Substitutions in a minibinder against a Dialister UPF0102 protein

The surface this binder covers on UPF0102 protein HMPREF9083_0315, from Dialister, centers on a helical face with exposed tyrosines, a methionine and several polar side chains. It also takes in a positively charged patch, an acidic loop and hydrophobic residues on a strand. The binder is a 70-residue miniprotein that meets this surface with its strands and a loop.

Target sequence: MKKSEFGRYGEELAEKYLEKKGFKLLAKNFRRRHGEIDLIMQDGETWVFVEVKARTNKRFGEPIESVTPYKREHIRYCANMYLYMKQEEDRQVRFDVVEIMIYPGKEPVYRHVVNAF

Starting binder sequence: QPRLFKEEIFYDPERGRRFRLFYFRTDRDLDPNDPRFRNAIRILVRDRRGRRRLVLFDPDTGLAYVVRLR

Modelled complex:
Amino acid sequence: MKKSEFGRYGEELAEKYLEKKGFKLLAKNFRRRHGEIDLIMQDGETWVFVEVKARTNKRFGEPIESVTPYKREHIRYCANMYLYMKQEEDRQVRFDVVEIMIYPGKEPVYRHVVNAF
Amino acid sequence: QPRLFKEEIFYDPERGRRFRLFYFRTDRDLDPNDPRFRNAIRILVRDRRGRRRLVLFDPDTGLAYVVRLR
Repeated sequence: MKKSEFGRYGEELAEKYLEKKGFKLLAKNFRRRHGEIDLIMQDGETWVFVEVKARTNKRFGEPIESVTPYKREHIRYCANMYLYMKQEEDRQVRFDVVEIMIYPGKEPVYRHVVNAF
Repeated sequence: QPRLFKEEIFYDPERGRRFRLFYFRTDRDLDPNDPRFRNAIRILVRDRRGRRRLVLFDPDTGLAYVVRLR
């Protein structure tokens, strides 16, 4: 499946946002047959698997959408494989969401949910 | 029906370290020699009681099954 230009832009914004918070990039768009992890970042000793949600038409204050049970499962399958490939199965891990609201003529608004799923 | 476990920590004696596994399935009737596991990565681990377990890991999807030995 081809990722949209808007989705790629949102992921770039999320990456830069997290880097400003002191995270280091480990990988982008890590894909397996049934799923994908948008960003894999390092926060200290913890490896963070990040789902990015970019929006253009969301009112300020609306709840962040949950990651569906199906998607949670498939992100974890991808995470298993990533940790195995890196020989880091003992690594502390976390699953986060970064929501980015993008408005014309305004700075993006970020919400970072730690341990979101 | 296979049971789905969200997370478990095993011990990998070959590497002398813990082995964390997310979203794996187990079923007492799983046959590790079933042809569907032909291309699986096979990892021998021990559970927290020291018992031997075999991890069958699909490299294409990351799906994991844990089978008891004996």

All structures and outcomes here reflect a computer model's judgment of the interface, and none is a laboratory measurement.

In the starting design, the binder's second strand runs along the acidic loop. Binder R17 and R18 form salt bridges with target E89 and D90, respectively, and binder F22 rests against target R76, N80, V93 and F95. Binder I41, I43 and F57 gather around target Y84, while the binder loop from P59 to T61 meets target R32, R33 and H34. Each variant is made from the best design so far and compared with it.

The first variant, G62Y/L63W, ranks worse than the starting design. Both positions lie on the binder's fifth strand, where G62 only grazes target Y77, N80 and M81, and L63 leans on target Y77. The variant cannot be placed reliably, so its contacts are unknown. Two large rings may crowd the target helix, but their effects cannot be separated.

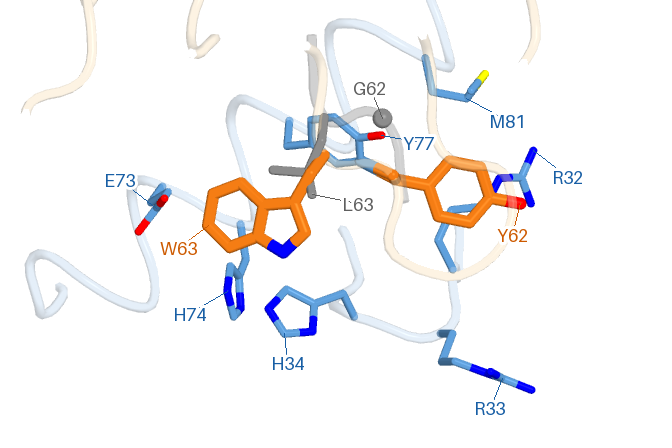
G62Y/L63W, with old side chains in gray, new ones in orange, and target residues, including H34, Y77 and M81, in blue. Throughout, dashed lines are the polar contacts of just the one model drawn; the text counts only contacts that most of the models share.

R18G is predicted to bind worse. In the second strand, binder R18 lies against target D90 and pairs with its negative charge. Glycine has no side chain to do either job, and the model settles on no dependable arrangement. Losing the salt bridge is a plausible cause, although glycine's flexibility may also weaken the strand.

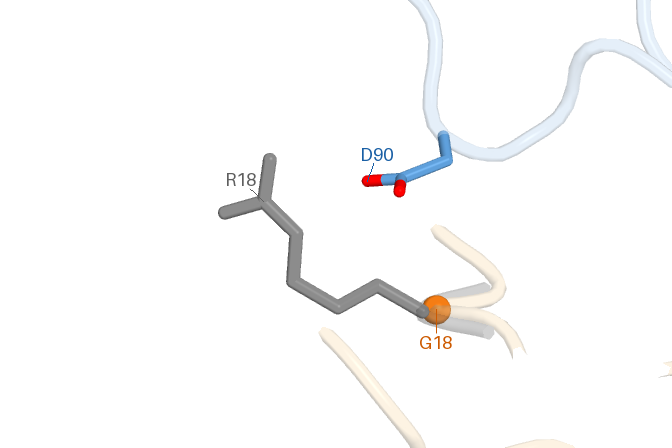
R18G beside target D90, with the variant superimposed on the earlier design's pose.

With D60E/L63F, predicted affinity increases. Binder E60 keeps both the backbone hydrogen bond and the salt bridge that aspartate makes with target R33. At binder position 63, leucine contacts target Y77, whereas phenylalanine also reaches target H34 and H74. Elsewhere, binder R25 loses its salt bridge with target E73. A flat ring suits this cluster of histidines and tyrosine and may explain the gain, though neither substitution is tested alone. Both are carried forward.

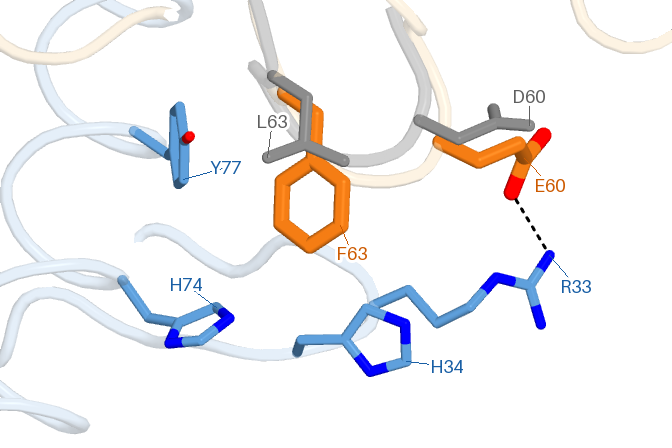
D60E/L63F with target R33, H34, H74 and Y77.

The calculation strongly disfavors R20A/I41L/A64Y. Before the change, binder R20 shares a backbone hydrogen bond with target E89, binder I41 touches target Y84, and binder A64 just brushes target Y77 and N80. No trustworthy complex emerges afterward. Alanine can still make a backbone bond, so the trouble may lie in the missing arginine side chain, leucine's different branching or tyrosine's bulk close to the helix.

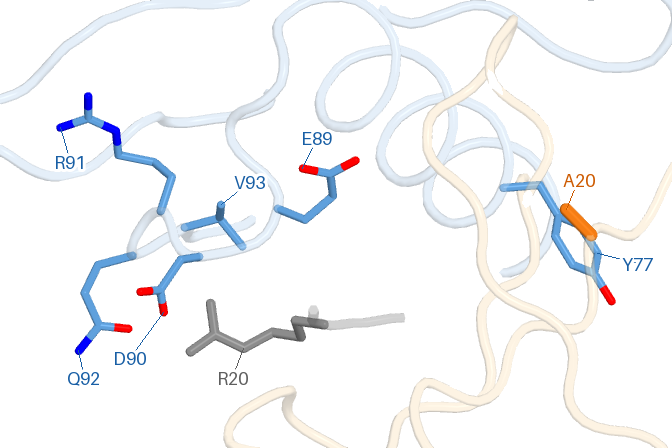
R20A, overlaid on the earlier design's pose, with target residues including E89, D90, R91 and V93.

F24I ranks far better. Phenylalanine at this second-strand position makes only glancing contact with target Y77, while isoleucine settles against the ring. Along the same strand, binder R18 gains a hydrogen bond to the backbone of target D90, and contact with target V93 passes from binder F22 to R20. Isoleucine is compact and well suited to strands, so it may help this whole segment sit more closely. F24I joins D60E/L63F in the best design so far.

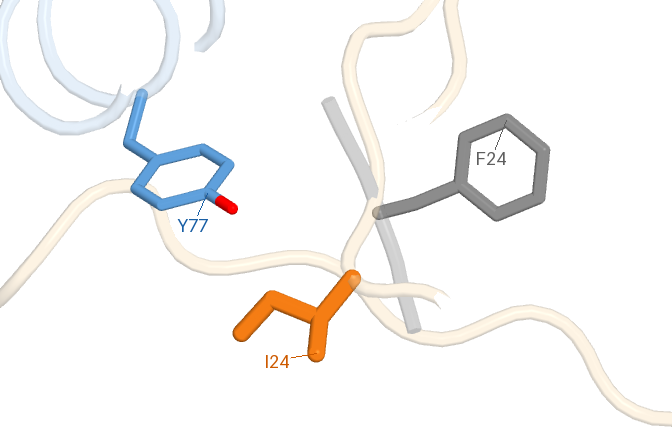
F24I next to target Y77.

Y11R/I24R is inferior by the score. Binder position 11, on the first strand, has no lasting contact with the target as either residue. Binder R24 trades isoleucine's contact with target Y77 for a salt bridge with target E73. Meanwhile, binder R18 loses its hydrogen bond to target D90, and target E89 loses its packing with binder F19 and its backbone bond with binder R20. This loosening at the acidic loop may outweigh the new charge pair, but it cannot be assigned to one substitution.

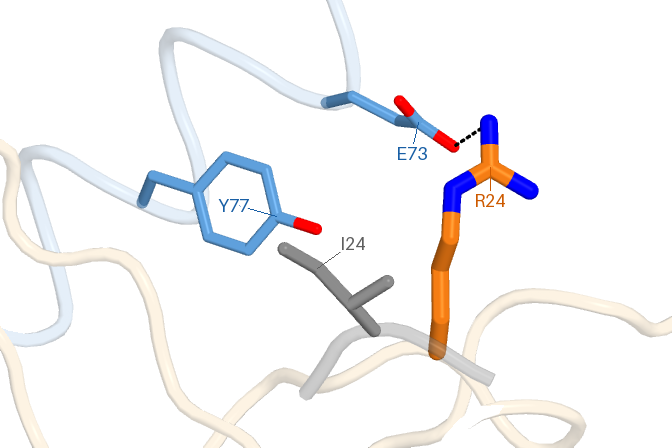
I24R with target E73 and Y77.

For F5V/F57I, predicted affinity decreases sharply. Binder F5, on the first strand, covers target E73, R76 and Y77, and binder F57, on the fourth, covers target N80, M81 and Y84. The variant's position on the target is uncertain. The smaller, branched side chains probably cannot span the helical face as the two rings do.

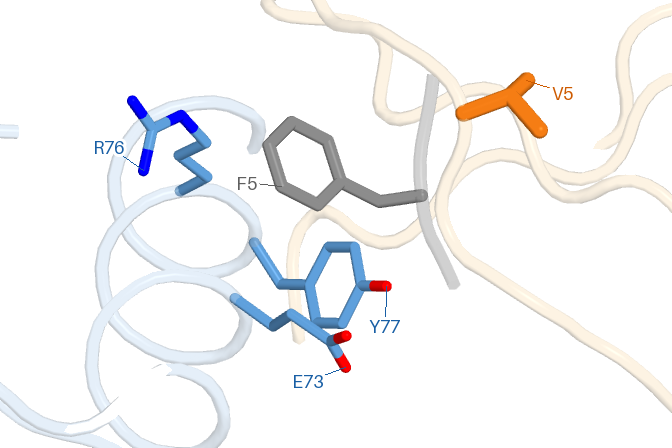
F5V, placed on the earlier design's pose, with target E73, R76 and Y77.

F19I/P59R ranks far worse. Binder position 19 still touches target E89, and binder R59 keeps the backbone hydrogen bond to target R32, but proline's contact with target M81 disappears. Binder I43 also leaves target Y84, binder R20 leaves target V93, and binder R18 loses its hydrogen bond to target D90. Losses this scattered suggest a poorer overall fit, perhaps from removing a ring in the strand or a rigid residue in the loop.

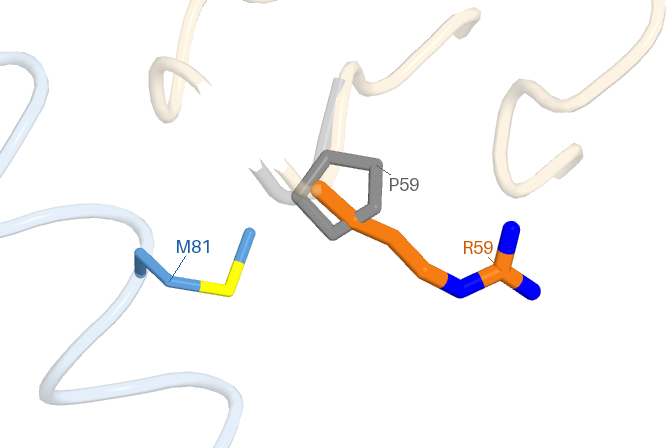
P59R beside target M81.

E60Q is predicted to bind much worse. In the binder loop, E60 holds target R33 through a backbone hydrogen bond and a salt bridge, and with glutamine the model finds no convincing placement. The two side chains have nearly the same size and shape, but glutamine is neutral. This single substitution therefore points to the negative charge as the important feature opposite the target's basic patch.

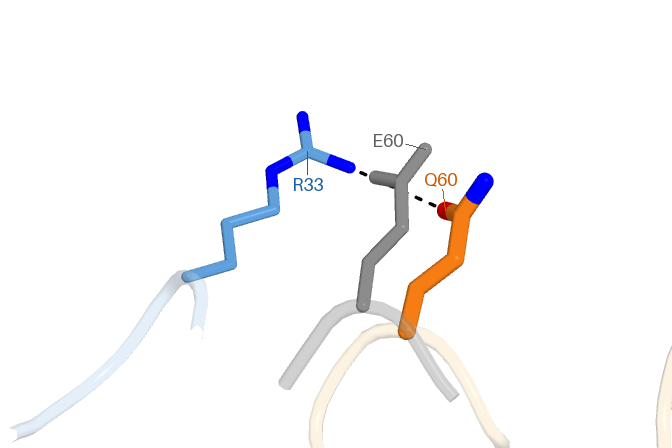
E60Q beside target R33.

I9Y is heavily disfavored by the calculation. Binder I9 sits on the first strand without a persistent target contact, and the tyrosine variant yields no reliable complex. The contacts do not explain this result.

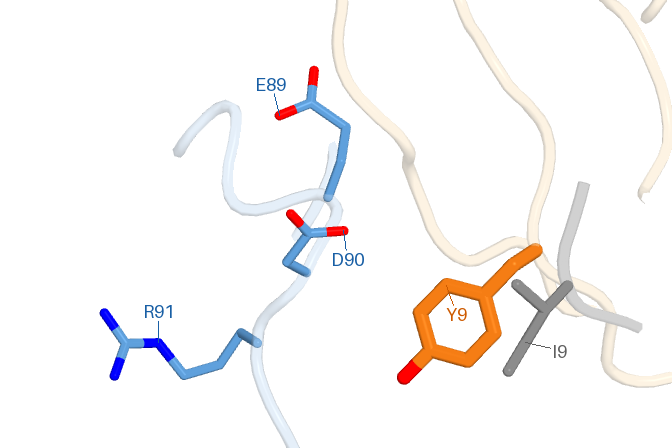
I9Y with target E89, D90 and R91.

By the score, R20L/T61W is far inferior. Binder R20 bonds to the backbone of target E89 and rests on target V93, while binder T61 fits against target R33 and H34. The new arrangement is too uncertain to interpret. Tryptophan may be too large for the loop site, or leucine may lack arginine's reach. Both variants that replace binder R20 fare badly, but each carries other changes.

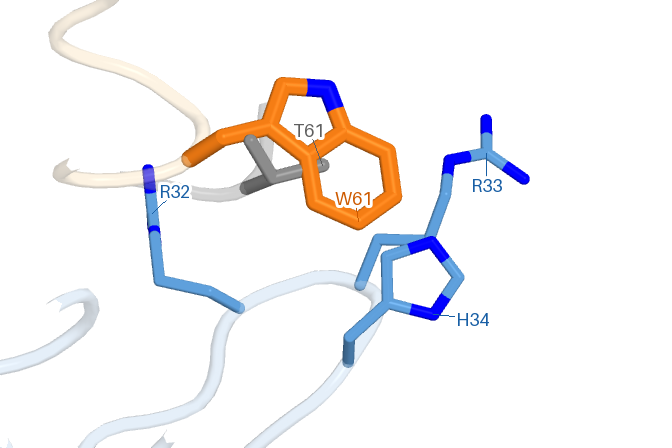
T61W, superimposed on the earlier design's pose, with target R32, R33 and H34.

F5V on its own ranks far worse. It removes the binder ring that lies across target E73, R76 and Y77, and again no dependable complex appears. Valine probably offers too little surface to cover the tyrosine and the carbon chains of the two charged residues. This substitution is enough to cause a large drop, so the earlier F5V/F57I result says little about binder position 57.

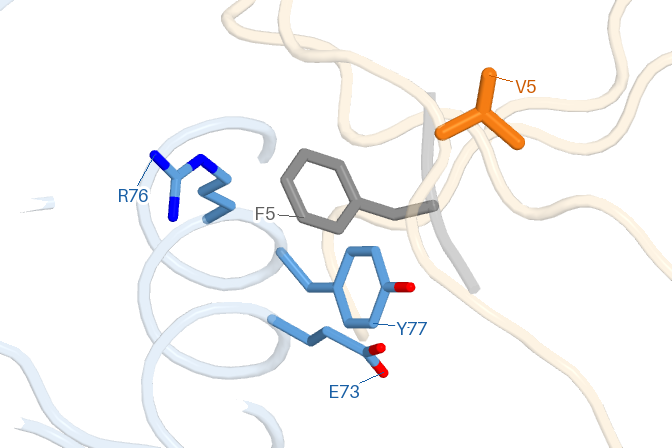
F5V near target E73, R76 and Y77, overlaid on the earlier design's pose.

Predicted affinity decreases with I24R/D58F/P59R. Binder R24 again exchanges target Y77 for a salt bridge with target E73, and binder position 58 makes no regular target contact before or after. Binder R59 keeps both the backbone bond to target R32 and the contact with target M81, so arginine need not cost that packing. New contacts form between binder I9, R15 and L21 and target D90, Y84 and N80, respectively. However, binder R17 loses its salt bridge with target E89, and binder R18 loses its packing and hydrogen bond with target D90. A poorer fit at the acidic loop may again be responsible.

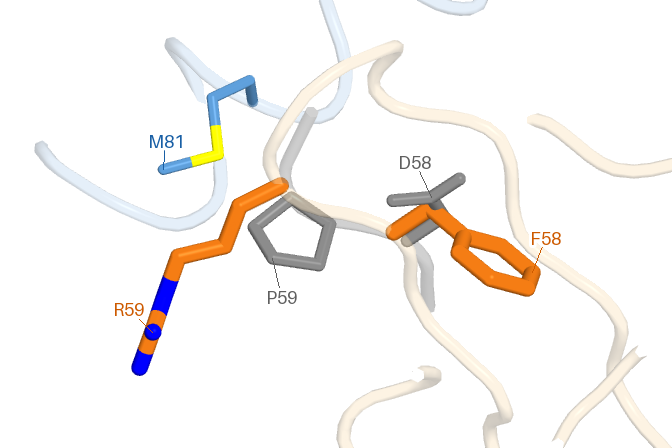
D58F/P59R with target M81.

F57I/F63R is predicted to bind far worse. Binder I57 retains target Y84 but no longer reaches target N80 or M81, and binder R63 retains target Y77 but gives up target H34 and H74. The binder shifts as a whole. Its Y23 picks up target E73, but its F5 slips off target R76 and Y77, and its R17 loses the salt bridge with target E89. Together, the two phenylalanines appear to keep the binder aligned on the helix.

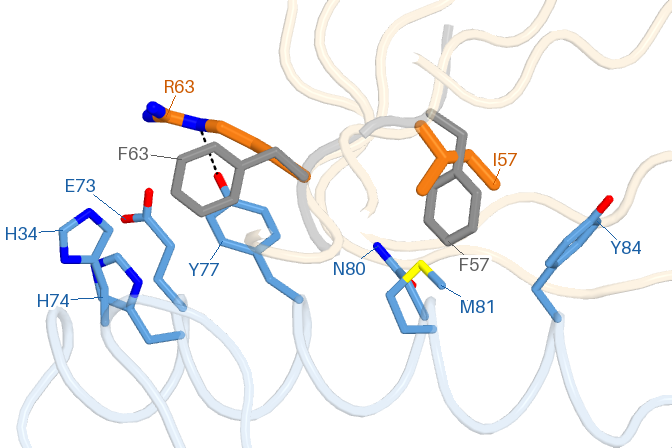
F57I/F63R with target residues including H34, H74, Y77, N80, M81 and Y84.

With R46E, predicted affinity falls steeply. Binder R46, on the third strand, has no regular partner on the target, and the variant cannot be positioned with confidence. The interface contacts offer no explanation, though reversing a charge could disturb the binder's own fold.

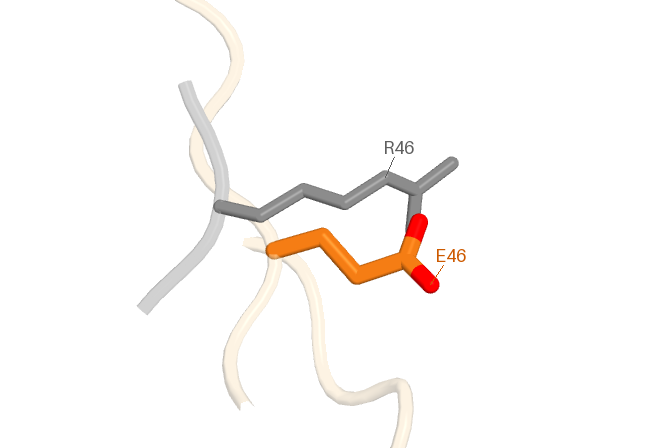
R46E, placed on the earlier design's pose, with no target residue near enough to draw.

I9Y/I24R/A64V is favored by the calculation and is carried forward. Binder Y9 lightly touches target D90, where isoleucine has no stable contact. Binder R24 swaps packing on target Y77 for the salt bridge with target E73, and binder V64 rests against target N80, which alanine only grazes. Binder F22 regains target V93 and binder E60 adds packing against target R33, while hydrogen bonds from binder R18 to target D90 and from binder G62 to target N80 are lost.

Context evidently matters, since I9Y alone ranks far worse and I24R appears in two disfavored variants. Valine may fill a small gap beside the helix and help accommodate the other changes. A64V is never tested alone, however, so the gain belongs to the combination.

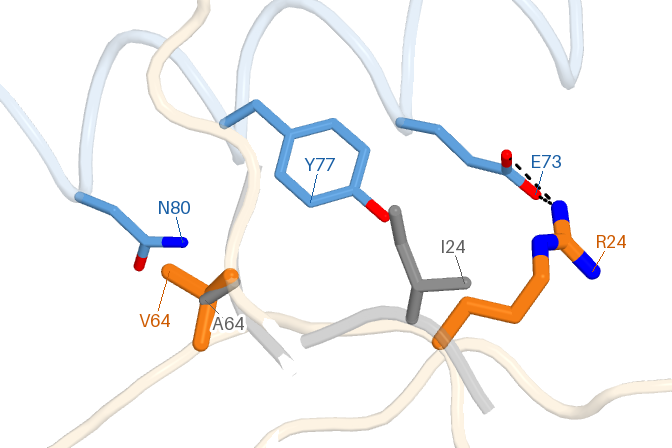
I24R/A64V with target E73, Y77 and N80.

This variant is the best design overall. It differs from the start by I9Y/F24R/D60E/L63F/A64V, ranks far better than the start, and has a confidently predicted interface.

Final binder sequence: QPRLFKEEYFYDPERGRRFRLFYRRTDRDLDPNDPRFRNAIRILVRDRRGRRRLVLFDPETGFVYVVRLR

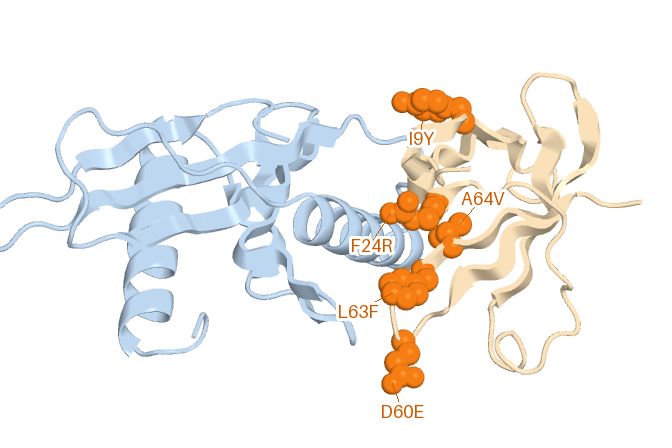
The whole final complex, with the target in pale blue, the binder in pale orange and side chains that differ from the start as orange spheres.

Against this target, the predictions favor aromatic cover over the helical face, with complementary charges beside it. Phenylalanines at binder positions 5, 22, 57 and 63 supply that cover, with the most direct evidence for F5, while binder I41 and I43 rest on target Y84. The target's basic patch calls for an acidic residue at binder position 60, opposite target R33. Its acidic loop suits binder arginines, notably R18 opposite target D90, together with backbone pairing through binder R20. At binder position 24, isoleucine against target Y77 is much preferred to phenylalanine, whereas arginine reaching target E73 is favored only in the variant that also has binder Y9 and V64.

The predictions argue against shrinking the interface phenylalanines, removing the charge at binder position 18 or 60, and loosening the second strand from the acidic loop. Combinations that put large rings at binder position 61, 62 or 64, or that replace binder R20 or P59, are also disfavored. Even positions with no lasting target contact, such as binder 9 and 46, need care, and a substitution there is best judged together with the rest of the sequence.